The surface to be covered here offers a binder little greasy area and a great deal of charge. Acids and bases sit side by side, so a side chain that suits one residue may be repelled by its neighbor. The few nonpolar or aromatic patches are small and scattered. How should a nanobody divide its three loops (CDR1, CDR2 and CDR3) over such ground?

The target is a DUF2769 domain-containing protein from Methanovulcanius yangii. Every structure and every binding outcome below is a computer prediction; nothing has been measured at the bench.

Target sequence: MEKFLEMQKKMEEMSPEEKSEMIAKLRGMCICPQCASYTECMKEKDELIYCATGQSECLVRMKECICDECPVKPMMGLINTSYCMQGSEKELRGL
Starting nanobody, numbered sequentially along the chain: QVQLQESGGGLVQAGGSLRLSCAASERLSSFSRMGWFRQAPGREREFLAQINWSGTYLYYAESVKDRTTISRDNAKNTVYLEMNNLNADDTGIYFCAASEGFRLRRADRVDYWGQGTQVTVSS

The two are predicted to dock like this:
Amino acid sequence: MEKFLEMQKKMEEMSPEEKSEMIAKLRGMCICPQCASYTECMKEKDELIYCATGQSECLVRMKECICDECPVKPMMGLINTSYCMQGSEKELRGL
Amino acid sequence: QVQLQESGGGLVQAGGSLRLSCAASERLSSFSRMGWFRQAPGREREFLAQINWSGTYLYYAESVKDRTTISRDNAKNTVYLEMNNLNADDTGIYFCAASEGFRLRRADRVDYWGQGTQVTVSS
Repeated sequence: MEKFLEMQKKMEEMSPEEKSEMIAKLRGMCICPQCASYTECMKEKDELIYCATGQSECLVRMKECICDECPVKPMMGLINTSYCMQGSEKELRGL
Repeated sequence: QVQLQESGGGLVQAGGSLRLSCAASERLSSFSRMGWFRQAPGREREFLAQINWSGTYLYYAESVKDRTTISRDNAKNTVYLEMNNLNADDTGIYFCAASEGFRLRRADRVDYWGQGTQVTVSS
């Protein structure tokens, strides 16, 4: 089974507490605040982990994309980029 | 299964205040946004207020922002809505809402709804 799909199945089976802990872990690993595309609007709203959460609420103008450098990407089996502008991995796969 | 349970509705006199609570079955930080909507008879659900996962960003619908406060208590897994200076137009069913995404302001972006609690404002 492809790693992203395996991880999605695992998360569906998690208890509420386990899911909360996983989300907190992902937020701690997130490097989006270090990206040149991360704006003051995003910082003020405390937006993180667009790959799991979806498109930013802010107006996005891509200056660069550092998703390929993010430790979340190999951990969760992510294969897309520019999540802040495009949406989450799940949304981009049509799931 | 995520569950949201509202309480604190009922009959309120015009000019009075309401204080609603929404208890979540998960830690509040599991949701990117939590908030409140209401639905008057024969109308669509109307966004009122939202709060982000860290409690640092609050947003209110323009029509109610000068008399409304959203807040949270992480220890109790509870989000609150306080609204003052009520009038008959505030009568309706008030719903707690949560979303895994950032765009809670739209009803079609809500991932989890509470059952709703009736608020009736009498003159």

On the target, the site's charged residues include K19, R27, E44, K45, D46, E47 and E57. Among them lie P16, I23, L48 and Y50, with polar S20, T53, Q55 and S56 nearby. The starting nanobody is the first current lead.

## F31L/Y57W

What happens when F31 in CDR1 becomes a smaller, non-aromatic leucine, while Y57 in CDR2 grows into tryptophan?

Result: the double mutant is predicted to bind worse, so the current lead stays. Before the change, Y57 packs against target K45, and F31 only grazes target R27. The mutant's own contacts are not modelled reliably. Perhaps the larger tryptophan fits poorly by K45, but the two mutations are not separated.

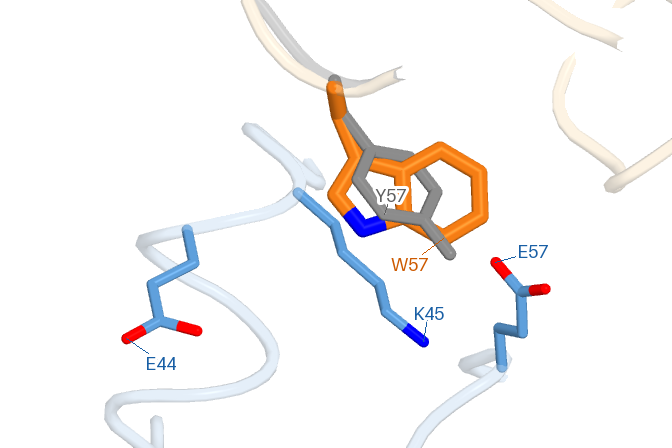
Y57W, with the old side chain gray, the new one orange, and target E44, K45 and E57 in blue. The close-ups each come from a single predicted structure, whose polar contacts are dashed; the text follows the consensus of the predictions, so the two can differ.

## R33N

R33 in CDR1 is long and positively charged. Can a short, neutral asparagine do its work?

Result: R33N is disfavored by the calculation, and the current lead is kept. R33 forms a salt bridge with target E57. Asparagine carries no charge to replace it, which probably explains the loss, although the mutant's own pose is uncertain.

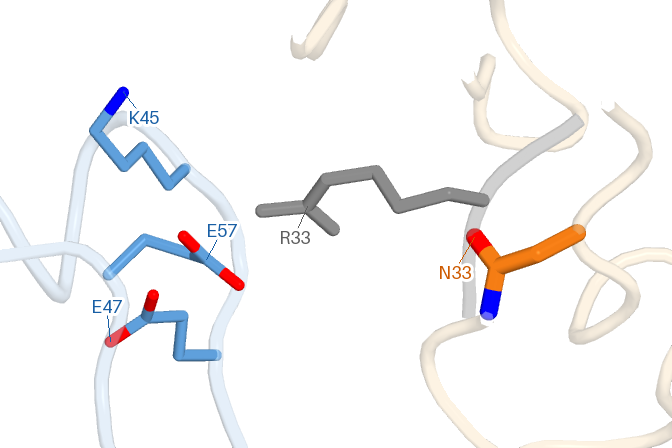
R33N, shown with target K45, E47 and E57.

## E100R

E100 in CDR3 is an acid. What if its charge is reversed with arginine?

Result: this mutant is expected to reduce affinity, and it is not carried forward. E100 has only a marginal contact with target T53, so little direct bonding is at stake. A positive charge may be unwelcome near the target's lysines, but no dependable pose exists to confirm that.

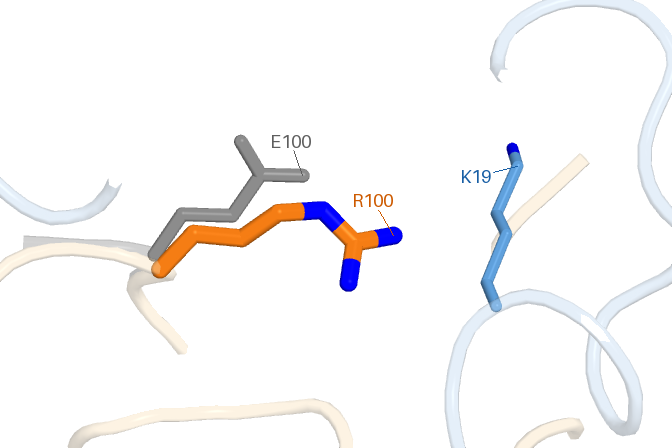
E100R, shown with target K19.

## Q50L/E100D

Now the same position keeps its negative charge but becomes shorter, as aspartate. At the same time, polar Q50 in CDR2 becomes leucine. Does the pair help?

Result: it is predicted to bind more tightly and becomes the current lead. D100 keeps the slight contact with T53, while L50 loses the faint touch Q50 had on E57. Elsewhere, F102 of the binder gains packing on target G54, and R33 gives up its salt bridge with E57. The added packing may outweigh that loss; neither mutation can claim the credit alone.

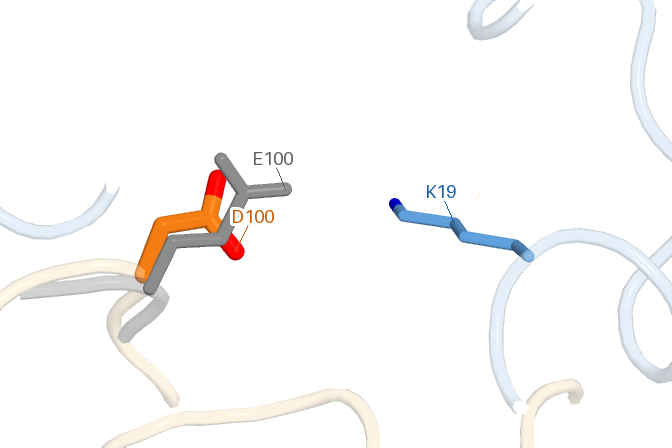
E100D, shown with target K19.

## S54N/G101N

Two asparagines enter together, one replacing the small S54 in CDR2, the other replacing G101 in CDR3. Is there room for both?

Result: the calculation disfavors this mutant strongly, and the current lead stands. S54 hydrogen-bonds to target D46, and G101 lies at the edge of T53. Asparagine can also hydrogen-bond, so lost polarity is not an obvious cause. Extra bulk is a possible one, but the mutant's interface is unresolved.

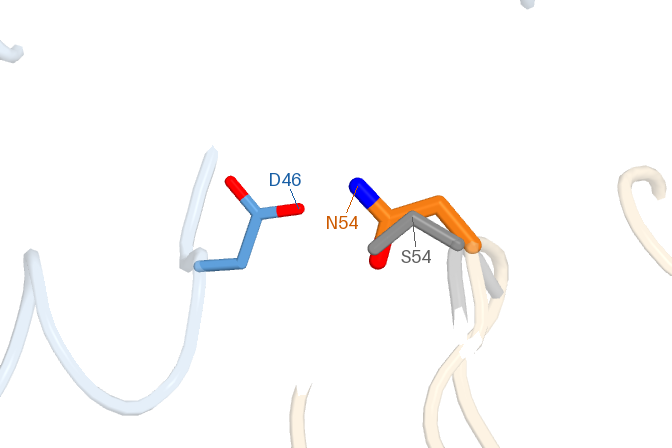
S54N laid onto the earlier design's pose, with target D46.

## R103V/R105I

Two arginines in CDR3, R103 and R105, become the greasy residues valine and isoleucine. Would shedding both charges help?

Result: the mutant is predicted to bind far more weakly and is dropped. R103 hydrogen-bonds to the backbone of target S56 and packs on E57. R105 forms a salt bridge with E57, despite sitting close to the like-charged K45. Neither replacement can form a salt bridge or a side-chain hydrogen bond, a likely reason for the large drop, though the two losses are not separated.

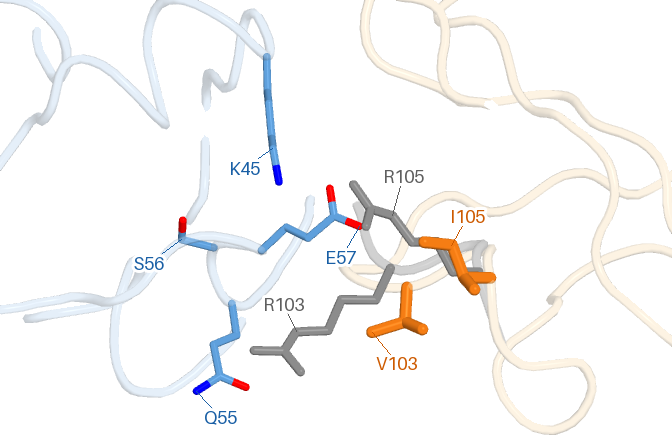
R103V and R105I laid onto the earlier design's pose, with target K45, Q55, S56 and E57.

## T56I/Y57T

In CDR2, T56 becomes greasy isoleucine, and Y57 shrinks to threonine. Can this stretch do without its aromatic ring?

Result: a large loss of affinity is expected, and the current lead remains. Y57 packs on K45, whereas T56 makes only light contact with D46. Threonine is too small to cover the lysine as tyrosine does, which may account for much of the loss. T56I could contribute too.

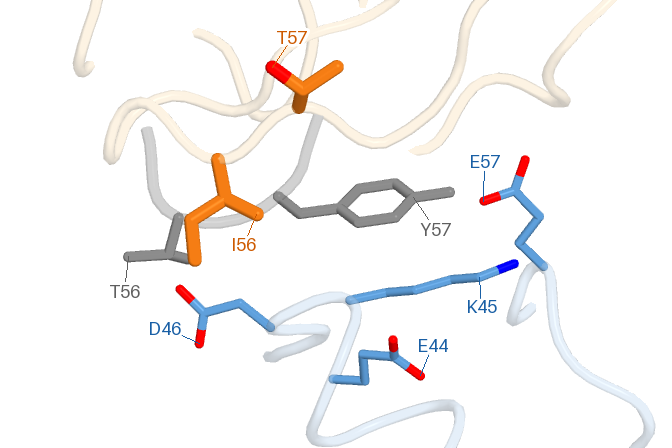
T56I and Y57T laid onto the earlier design's pose, with target E44, K45, D46 and E57.

## N52A/R103Y

N52 in CDR2 is trimmed to alanine, while R103 in CDR3 becomes tyrosine, trading charge for an aromatic ring. What does the interface make of that?

Result: this pair is favored by the calculation and is the new current lead. Y103 keeps both earlier contacts, the hydrogen bond to the S56 backbone and the packing on E57. A52 now packs on D46, and the backbone of S54 adds a hydrogen bond to D46. Closer contact around D46 may help, but the pair gives no separate credit.

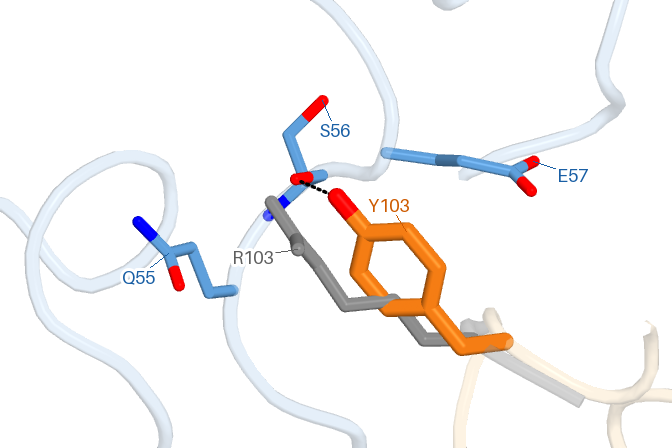
R103Y, shown with target Q55, S56 and E57.

## R33K/Y103S

Lysine keeps the positive charge at position 33, while Y103 is cut back to serine. Is charge enough, and is the ring needed?

Result: the double mutant is predicted to bind far worse, so it goes no further. In the current lead, R33 hydrogen-bonds to the backbone of K45, and Y103 bonds to the S56 backbone while packing on E57. Serine loses the ring's packing surface, a plausible cost. Whether lysine also hurts cannot be told from this pair.

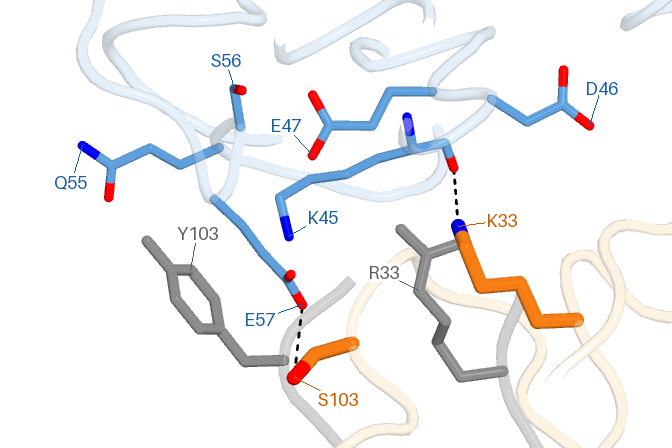
R33K and Y103S, with target K45, D46, E47, Q55, S56 and E57.

## Y103F

Phenylalanine is tyrosine without the hydroxyl. Does position 103 need that polar group?

Result: Y103F is expected to enhance affinity and joins the current lead. The hydrogen bond to the S56 backbone disappears, yet F103 packs on Q55, S56 and E57, where Y103 packed on E57 alone. Since this is a single mutation, the gain belongs to it. Broader packing seems to be worth more here than the hydrogen bond.

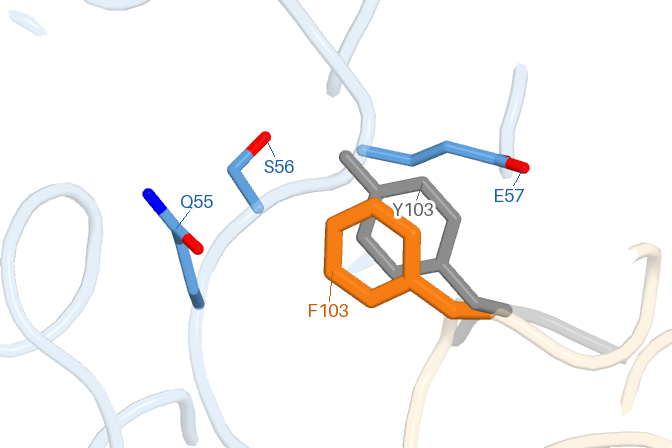
Y103F, shown with target Q55, S56 and E57.

## S99G

S99 lies in CDR3 and has no lasting contact with the target. Is it therefore free to become glycine?

Result: no; the mutant is predicted to bind much more weakly, and the current lead is unchanged. Direct contacts cannot explain this. Glycine generally makes a backbone more flexible, so a less settled CDR3 is one possible cause.

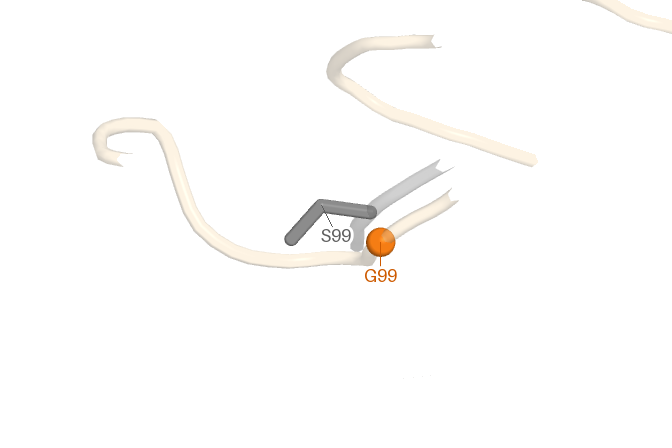
S99G, with no target residue close enough to be drawn.

## S54A/D100L

S54 loses its hydroxyl by becoming alanine, and D100 swaps its charge for leucine's greasy side chain. Which matters more?

Result: the pair is strongly disfavored by the calculation, and it cannot say which. S54 bonds to D46 through both its side chain and its backbone, while D100 merely brushes T53. Alanine cannot make the side-chain hydrogen bond, so that loss is a reasonable suspect. The new pose is too uncertain to settle the matter.

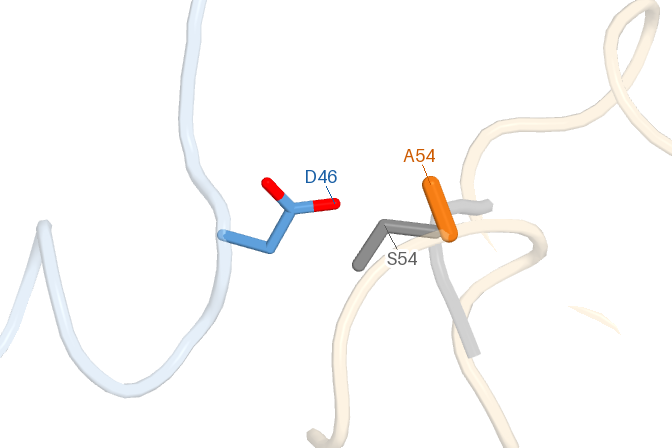
S54A, shown with target D46.

## S54T

Threonine keeps serine's hydroxyl and adds one methyl group. Is that a harmless change at position 54?

Result: far from it, since affinity is expected to fall sharply, and the current lead holds. T54 still hydrogen-bonds to D46 and even packs on it, but its backbone bond to D46 is gone. W53 also loses its bond to the D46 backbone, and A52 its packing there. New hydrogen bonds, from S29 to target S20 and from T56 to D46, do not make up for this. The extra methyl may disturb a tightly fitted turn.

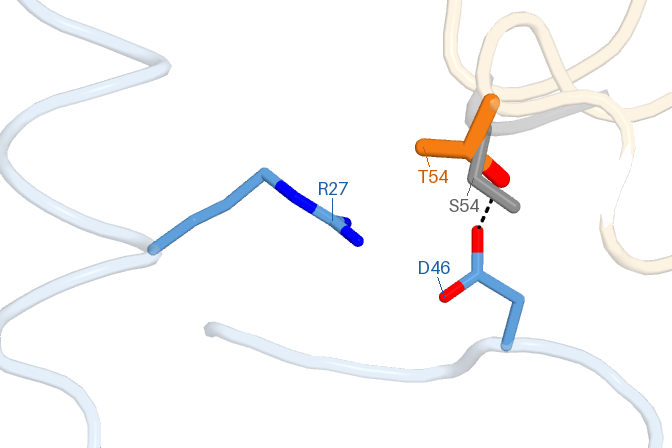
S54T, shown with target R27 and D46.

## S29D/W53Y

S29 in CDR1 gains a negative charge as aspartate, and W53 in CDR2 becomes the smaller aromatic tyrosine. Do these shifts add up to anything?

Result: predicted affinity is about the same, and the current lead is retained. W53 packs on target R27, D46 and L48 and hydrogen-bonds to D46; Y53 keeps only the packing on R27. D29 trades a backbone bond to target R27 for a hydrogen bond to S20, and the binder's own R27 also bonds to S20. These gains may offset the losses.

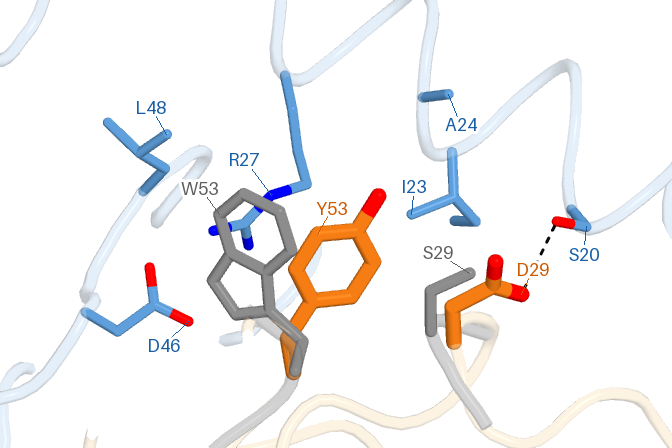
W53Y and S29D, with target S20, I23, A24, R27, D46 and L48.

## W53S/F103R

W53 now shrinks all the way to serine, while arginine returns at position 103. Can charge in CDR3 pay for a missing ring in CDR2?

Result: the mutant is predicted to bind far more weakly and is set aside. S53 has no lasting target contact, so all of W53's packing and bonding is lost. R103 does reach Q55, S56 and E57. The missing tryptophan surface is the likelier cause, though F103R is not cleared.

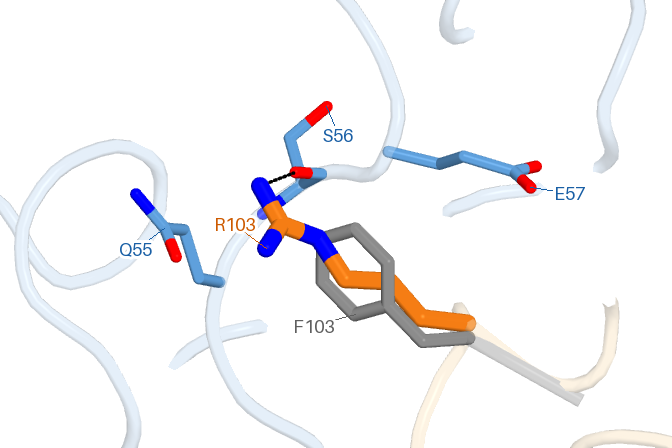
F103R, shown with target Q55, S56 and E57.

## Y57F

Removing a hydroxyl helped at position 103. Does the same change help at Y57?

Result: here it is strongly disfavored by the calculation, and the current lead keeps its tyrosine. Y57 packs on E44 and K45, and phenylalanine retains the ring that could do so. The hydroxyl therefore seems to matter, but the listed contacts show no bond that explains why.

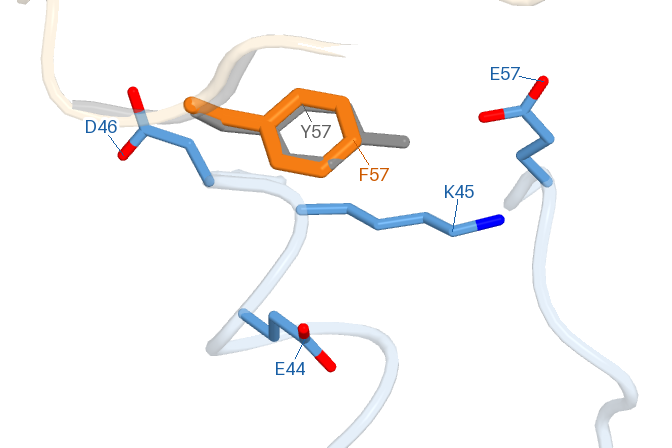
Y57F laid onto the earlier design's pose, with target E44, K45, D46 and E57.

## S54T/Y112W

S54T returns, now joined by Y112W, a larger aromatic late in CDR3. Can the partner rescue it?

Result: no rescue is predicted; binding is expected to be far weaker, and the current lead stands. Y112 makes only slight contact with K19, while S54 holds D46 twice. S54T was already costly alone, so this pair reveals little about Y112W.

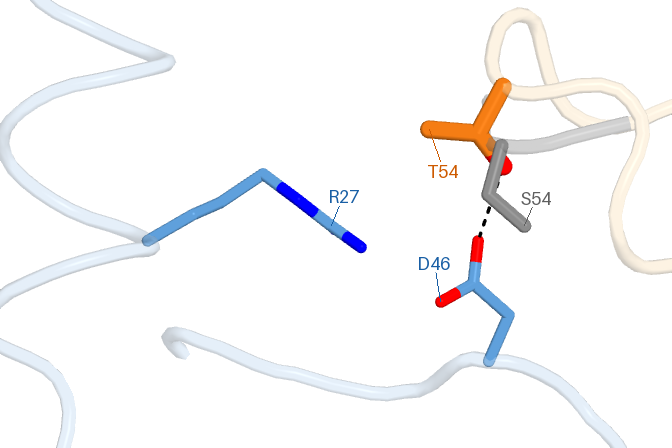
S54T, shown with target R27 and D46.

## S30T

At S30 in CDR1, threonine again adds a single methyl group. Should the result resemble that at position 54?

Result: it does not; S30T is predicted to bind better and enters the current lead. S30 lightly touches S20 and I23, and T30 extends that light contact to target R27. A little more surface may help, though so small a change in contacts hardly explains the gain.

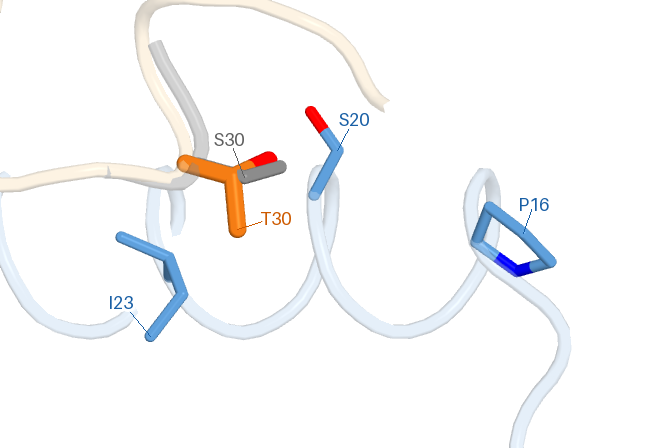
S30T, shown with target P16, S20 and I23.

## R33L/D100S

Finally, both charges go: R33 becomes leucine and D100 becomes serine. Can the interface spare them?

Result: the calculation says it cannot, with a much weaker predicted affinity, so the current lead survives. R33 hydrogen-bonds to the K45 backbone, something leucine's side chain cannot do. D100 only skims T53. The lost bond is a likely contributor, but the mutations were not tested apart.

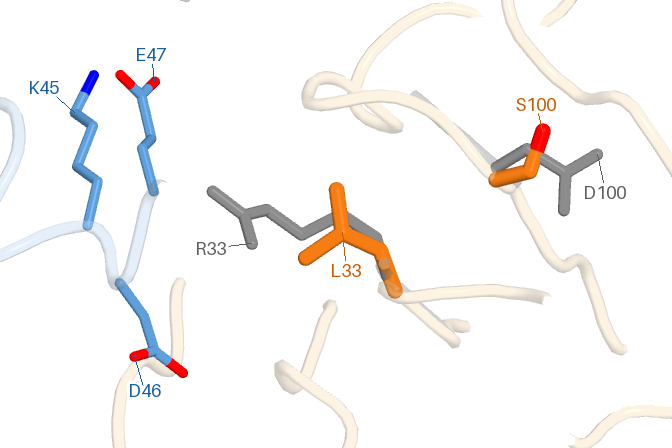
R33L and D100S laid onto the earlier design's pose, with target K45, D46 and E47.

## What this target wants

The overall best design carries S30T/Q50L/N52A/E100D/R103F and is predicted to bind far more tightly than the starting nanobody.

Final sequence: QVQLQESGGGLVQAGGSLRLSCAASERLSTFSRMGWFRQAPGREREFLALIAWSGTYLYYAESVKDRTTISRDNAKNTVYLEMNNLNADDTGIYFCAASDGFFLRRADRVDYWGQGTQVTVSS

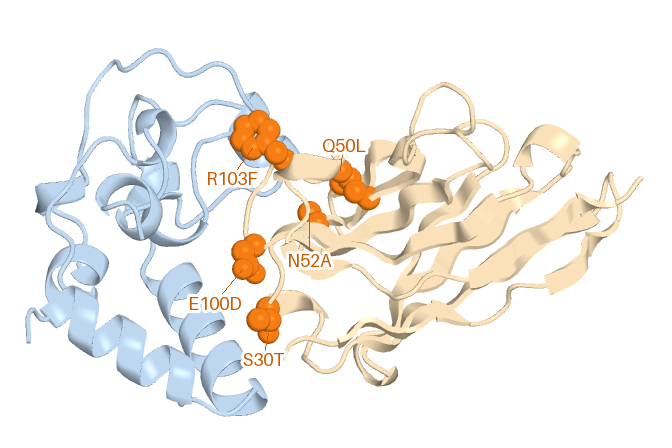
The whole final complex, target pale blue and binder pale orange, with side chains that differ from the start as orange spheres.

The predictions favor a CDR2 that grips D46. Position 54 wants serine: threonine fails alone, and asparagine and alanine fail in pairs. Position 53 appears to want a broad aromatic; tyrosine held level alongside S29D, while serine fell in a pair. Position 57 wants tyrosine with its hydroxyl, beside E44 and K45.

In CDR3, position 103 favors a flat aromatic over Q55, S56 and E57, with phenylalanine ahead of tyrosine. F102, never varied, packs around Y50 and T53. R105 keeps a salt bridge to E57, and losing it together with R103 was costly. Position 100 disfavors arginine; aspartate arrived in a winning pair. S99 is best left alone, despite touching nothing.

In CDR1, R33 is worth keeping: asparagine is worse alone, and lysine and leucine sit in losing pairs. Threonine suits position 30.

What should be avoided? The predictions warn against extra bulk at position 54, loss of the ring or hydroxyl at 57, and the assumption that a residue without contacts is free to change.